# Binder swaps against a DJ-1/PfpI family protein

The target is a DJ-1/PfpI family protein from Levilactobacillus.

Target sequence: MKQALVMLYPGFCYFEVAALTEILAFKEDEWTVTTVGADRQNYLGEDGLQVLAEKSFSQVDPLAVDLMILPGIDNYHVPLADSRNVAFLRQLNTASRPNYCGNVQLTSIVGQGRVIRSDPIYRWPL

Starting minibinder: MSEFEELEPELNEDFDEEGVVEYVLKAYKAYRNGEISFDELMELLRKLMKKVKDDEELVSFVEAVLELLDFIKSDDNRLRFIQFGR

In silico complex, binder last:
């Protein structure tokens, strides 16, 4: 059983996440998708939809996570203002790649020929 | 007529955000049902990305889908982060 997390924060873009979770639901491998946040509460998306974070970060075993999905957001300073969000991402990154260098796929904002980086912590202060 | 030959001409249409999502899911379902190959799915999605190249949000979305599909297909068991652009 593979574990996918969707991190929630105020202003998140729901529809992009919904497309990915639908693809996971059709995958032949079994996936569990769990919404998570700094608190176990409803988070208001950019479209006005409230989505419950099923677990807080403290209820997640970071060694058991296979995929972390970070929804799009226009005002990325909102999730950064809560230090627990960055701390959780650092915890996941450390648990998966302790002291490993050189094989991190990097993702940057797409456009004008920029390279896409798959390390989401690049955009967050570490 | 193959499902690939039905899906490829649809890329000549204009796309808004909903249309991109609908196309991605339609193409994925064709792959899941065995109607197109994985390589054909990836080809269609890369063409879609070129079609929407002037919309950074839509490019970011299609790239996130491509990253997910590559990860699901791979035997890599390392944690993967998928972050939408913007």
């Amino acid at each position: 059983m593979k574990q996918a997390l969707v991190m929630l924060y105020p202003g998140f873009c729901y529809f992009e996440v919904a497309a990915l979770t639908e693809i996971l639901a059709f995958k032949e491998d079994e996936w569990t998708v769990t919404t998570v946040g700094a608190d176990r509460q409803n988070y208001l998306g950019e479209d006005g939809l409230q989505v419950l974070a099923e677990k807080s970060f403290s209820q997640v075993d970071p060694l058991a996570v296979d995929l972390m999905i970070l929804p799009g957001i226009d005002n990325y300073h909102v999730p950064l203002a809560d230090s627990r969000n960055v701390a959780f991402l650092r915890q996941l990154n450390t648990a998966s790649r302790p002291n490993y260098c050189g094989n991190v796929q990097l993702t940057s904002i797409v456009g004008q020929g920029r390279v896409i980086r798959s390390d989401p912590i690049y955009r967050w202060p570490l | 007529m193959s499902e690939f030959e039905e899906l490829e001409p649809e890329l000549n249409e204009d796309f808004d955000e909903e249309g991109v999502v609908e196309y991605v899911l339609k193409a994925y379902k064709a792959y899941r049902n065995g109607e197109i190959s994985f390589d054909e799915l990836m080809e269609l999605l890369r063409k879609l990305m070129k079609k929407v190249k002037d919309d950074e949000e839509l490019v970011s979305f299609v790239e996130a889908v491509l990253e997910l599909l590559d990860f699901i297909k791979s035997d890599d068991n390392r944690l993967r982060f998928i972050q939408f652009g913007r």

All structures and outcomes here are computed by a model, not measured in an assay.

## Step 1

Binder Y28 rests on target I23 and F26, while binder F84 touches target E16, V17, L20 and P71 and pairs backbones with L70. What does Y28→R/F84→W do?

Prediction: The variant is expected to be a weaker binder, so the starting design remains the parent sequence. It cannot be placed reliably on the target. Charge on a hydrophobic patch or extra bulk at 84 could be responsible.

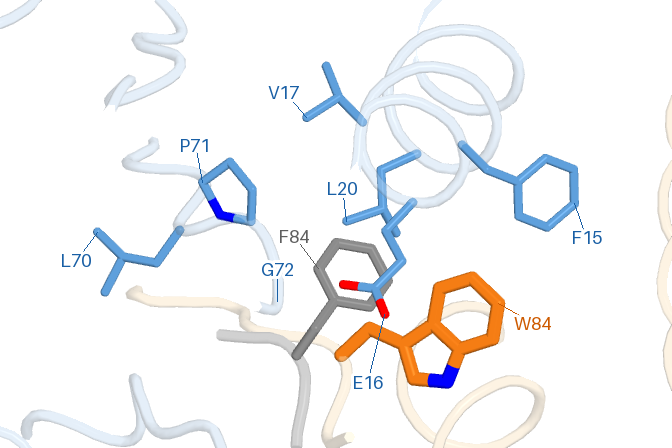
F84→W near target E16, L20 and P71, with the old side chain gray, the new one orange and target residues blue. Here and below, any dashes link polar atoms that lie close in one sampled model; a bond that most other predictions lack is treated as absent in the text.

## Step 2

R80, in the binder's strand, touches target L67 and forms backbone hydrogen bonds with D66 and M68. How does R80→K fare?

Prediction: A stronger binder is expected, and the swap is kept. Lysine makes the same contacts, while binder F81 loses target N93, so the contacts do not explain the gain.

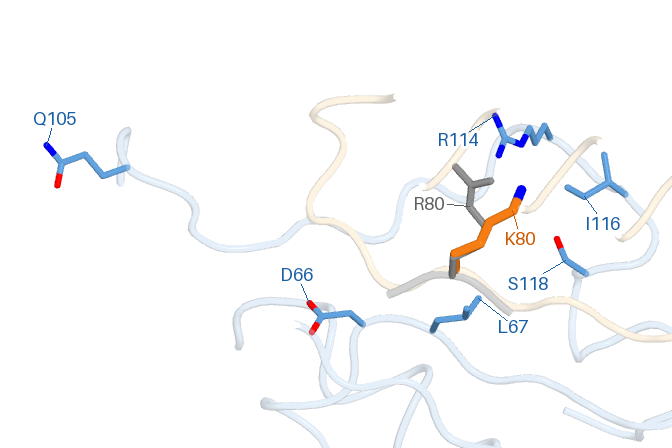
R80→K beside target D66 and L67.

## Step 3

Binder Y28, in helix 2, touches target I23 and F26, and binder loop residue G85 has no steady partner. What follows from Y28→F/G85→R?

Prediction: The pair is expected to make a stronger binder and joins the parent sequence. F28 keeps both contacts, suggesting the hydroxyl is dispensable, and R85 reaches target Y122, though binder I82 loses target L20. Either swap could supply the gain.

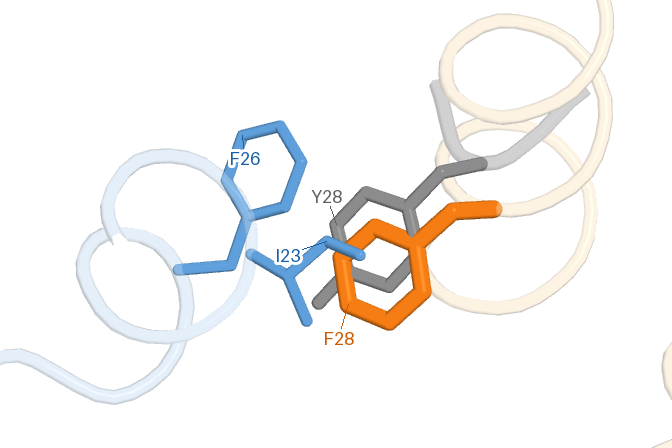
Y28→F beside target I23 and F26.

## Step 4

Binder E17, in helix 2, lies against target F15. What happens when E17→K reverses its charge?

Prediction: Expected binding is about the same, and the parent sequence stands. K17 keeps target F15 and forms a salt bridge with E16, while binder F71 loses target L67. The bridge may only repay the cost of shedding water.

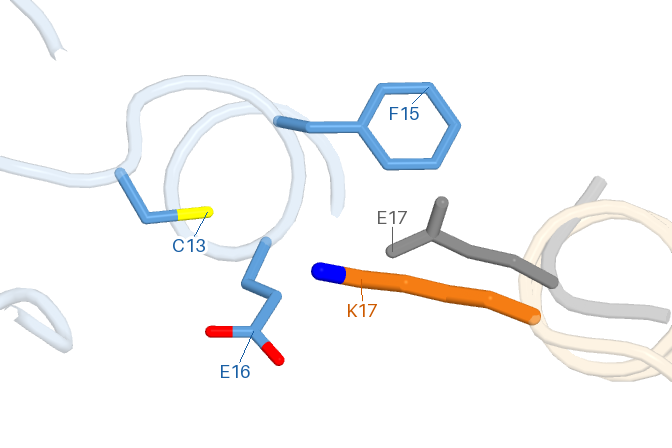
E17→K near target C13, F15 and E16.

## Step 5

Binder strand residue F81 contacts target M68, R117 and I121. How does F81→I compare?

Prediction: This is expected to be a comparable binder, so F81 stays. Isoleucine touches target M68 and L70, suggesting that a branched hydrophobic side chain can replace the ring.

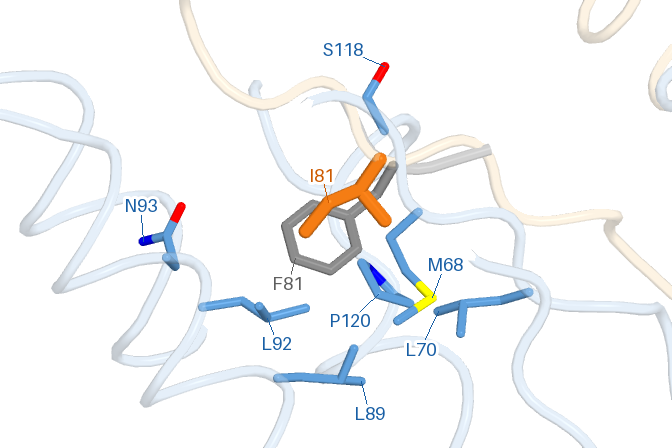
F81→I near target M68, L70 and L92.

## Step 6

Binder E57, in helix 4, sits near the like charge of target E16. Binder loop residue L79 touches target V65, D66, L67, L92 and S96. What does E57→K/L79→F bring?

Prediction: The result is expected to be a stronger binder, and both swaps carry forward. K57 meets target F15 and forms a salt bridge with E46, while F79 adds target M68 to leucine's contacts. Better charge matching and fuller packing are both plausible causes.

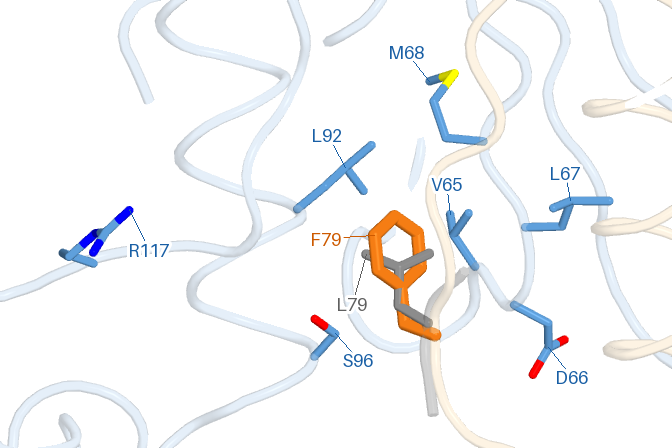
L79→F among target V65, L67, M68 and L92.

## Step 7

Binder loop residue F84 touches target E16, V17, L20 and P71, and its backbone bonds to L70 and Y76. What is the effect of F84→V?

Prediction: Valine is expected to give a stronger binder and is kept. It retains target E16, P71 and the L70 bond, gives up V17, L20 and Y76, and adds G72. Binder F61 gains target F15, and binder Q83 bonds to target Y76. A smaller side chain may let its neighbours settle better.

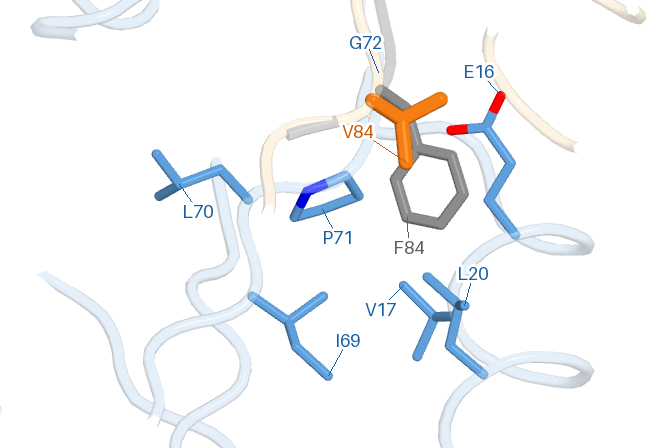
F84→V near target E16, P71 and G72.

## Step 8

Binder Y23, in helix 2, and V59, in helix 4, make no lasting target contact. How does Y23→F/V59→F fare?

Prediction: This design is expected to be a stronger binder and becomes the parent sequence. Neither phenylalanine steadily touches the target, so contacts offer no explanation. Better packing within the binder is one possibility.

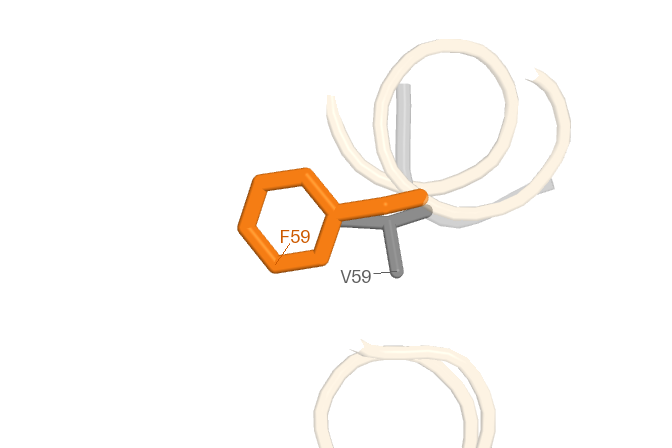
V59→F, with no target residue close enough to draw.

## Step 9

Binder V21, in helix 2, touches target F15. Binder strand residue I82 rests on target L67 and pairs backbones with M68 and L70. What does V21→K/I82→V do?

Prediction: A weaker binder is expected, and both swaps are dropped. Each position keeps its partners and binder L69 gains target I23, but binder K57 and V84 lose target F15 and P71, respectively. Either added charge or reduced bulk might loosen the fit.

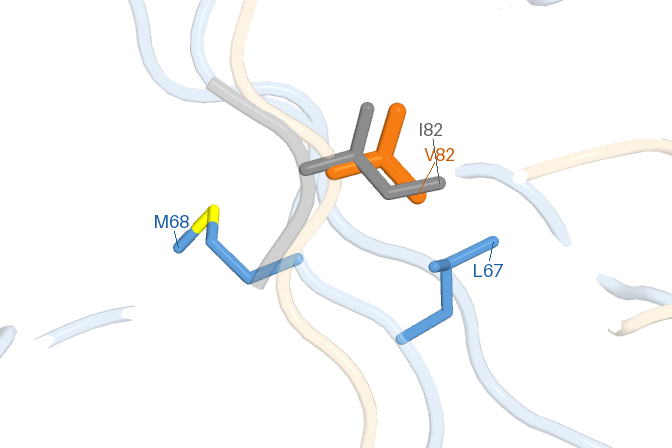
I82→V beside target L67 and M68.

## Step 10

With binder V21 again against target F15, what does V21→K do alone?

Prediction: It is expected to yield a weaker binder, so valine stays. K21 still touches target F15, but binder E17 and K57 no longer do, and K57 loses its bridge to target E46. Lysine probably disrupts this cluster, outweighing new contacts elsewhere with target E22, I23 and F26.

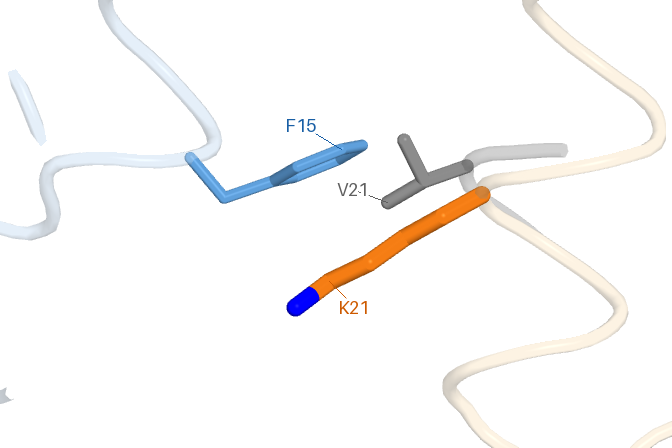
V21→K beside target F15.

## Step 11

Binder E17 touches target F15, while binder I82 touches target L67 and bonds to M68 and L70. What comes of E17→K/I82→V?

Prediction: The variant is expected to be a far weaker binder and is set aside. Both positions keep their partners, leaving the large drop unexplained and neither swap singled out.

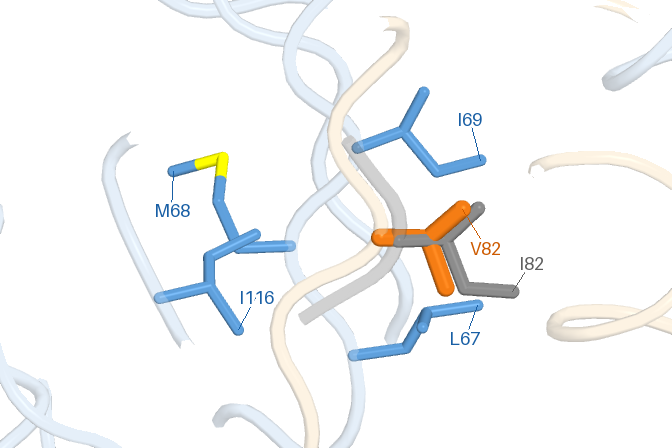
I82→V near target L67, M68 and I69.

## Step 12

Neither binder E56, in helix 4, nor binder loop residue D76 has a steady target partner. How does E56→K/D76→S compare?

Prediction: Binding is expected to be essentially unchanged, and the parent sequence stands. K56 remains unengaged, while S76 makes a backbone hydrogen bond to target K2. Binder D75, K80 and R86 gain target K2, L67 and D74, respectively, apparently to little net effect.

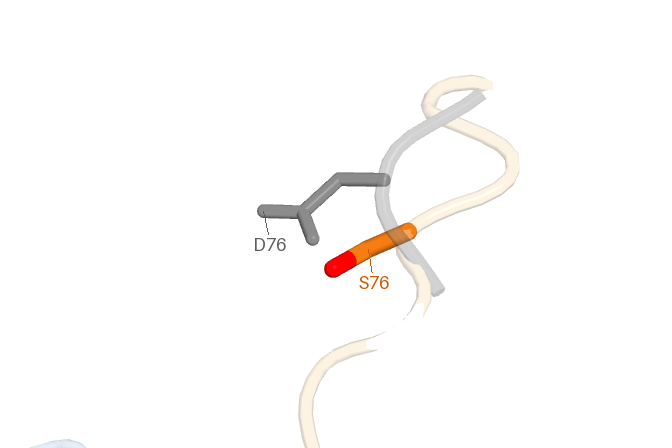
D76→S, with no target residue near enough to show.

## Step 13

Binder F61, in helix 4, lies across target F15, E16 and A19. What happens with F61→L?

Prediction: A much weaker binder is expected, so F61 is retained. Leucine reaches only target E16, and the binder shifts. Binder A64 gains target L20, but binder K57 and V84 lose target F15 and P71, respectively. The broad ring probably anchors helix 4.

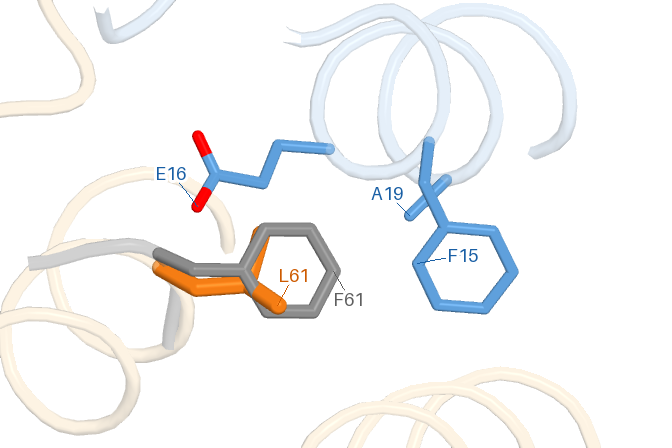
F61→L beside target F15, E16 and A19.

## Step 14

Binder V21 contacts target F15, and binder I72, in helix 4, contacts target W31. What does V21→K/I72→L bring?

Prediction: The pair is expected to make a weaker binder and is discarded. Both contacts persist, and L72 adds target L24. Binder K29 and K80 gain target F26 and L67, respectively, while binder L25 loses target A19. Given step 10, V21→K could account for the decline.

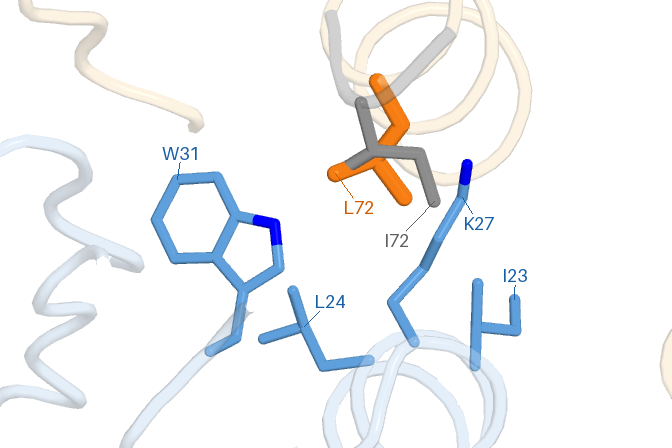
I72→L near target L24 and W31.

## Step 15

Binder R32, in helix 2, leans on target F26, and binder K80 pairs backbones with target D66 and M68. How does R32→F/K80→L fare?

Prediction: This is expected to be a far weaker binder, and neither swap is kept. F32 touches target F26 and K27, but L80 loses the backbone bonds and only grazes target M68 and Q105. The binder moves, losing contacts at target A19, P71 and G72. Disrupted strand pairing seems likely, though either swap could trigger it.

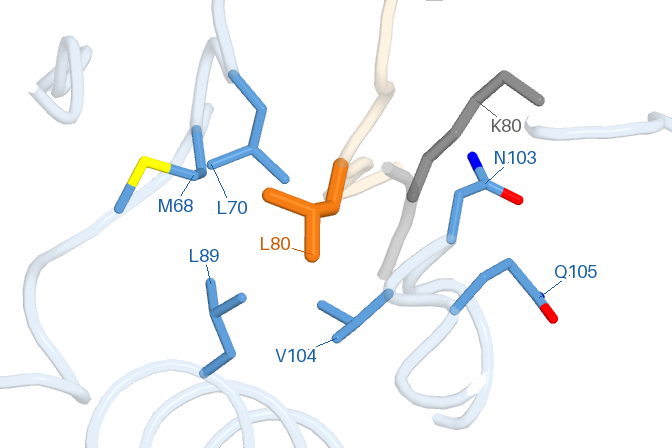
K80→L near target M68 and Q105, with the old binder laid onto the new pose.

## Step 16

Binder E17 still touches target F15. What does E17→K do in the present parent sequence?

Prediction: Here it is expected to give a weaker binder, so E17 stays. K17 keeps target F15 but lacks the salt bridge seen in step 4. Binder K57, introduced since then, may make another positive charge in this area unwelcome.

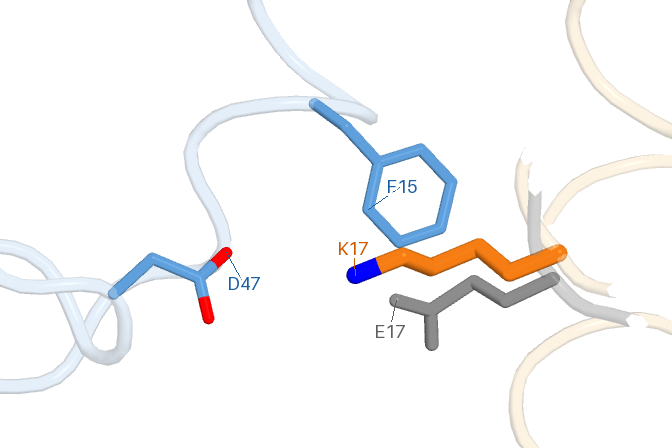
E17→K near target F15 and D47.

## What the predictions favor

The best design comes from step 8 and is expected to be a far stronger binder than the start. It carries Y23→F/Y28→F/E57→K/V59→F/L79→F/R80→K/F84→V/G85→R.

Final sequence: MSEFEELEPELNEDFDEEGVVEFVLKAFKAYRNGEISFDELMELLRKLMKKVKDDEKLFSFVEAVLELLDFIKSDDNRFKFIQVRR

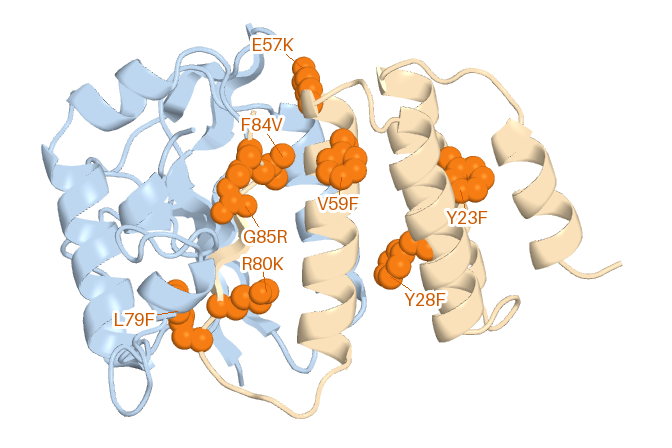
The final complex, with the target pale blue, the binder pale orange and side chains that differ from the start as orange spheres.

On the binder's helices, the predictions favor hydrophobic cover for the target surface from F15 to F26: a ring at 61, valine at 21 and probably a ring at 28, alongside the untested L25 and L68. Lysine at binder 57 appears to suit target E46, and phenylalanines at binder 23 and 59 help as a pair, though none of these was tested alone.

Along the binder's tail, they favor backbone pairing with target D66, M68 and L70. The preferred binder side chains are lysine at 80, a hydrophobic residue at 81 and a compact valine at 84, with paired swaps pointing to phenylalanine at 79 and isoleucine at 82.

They disfavor leucine at binder 61, lysine at 21, and lysine at 17 in the final background, as well as the combinations Y28→R/F84→W and R32→F/K80→L.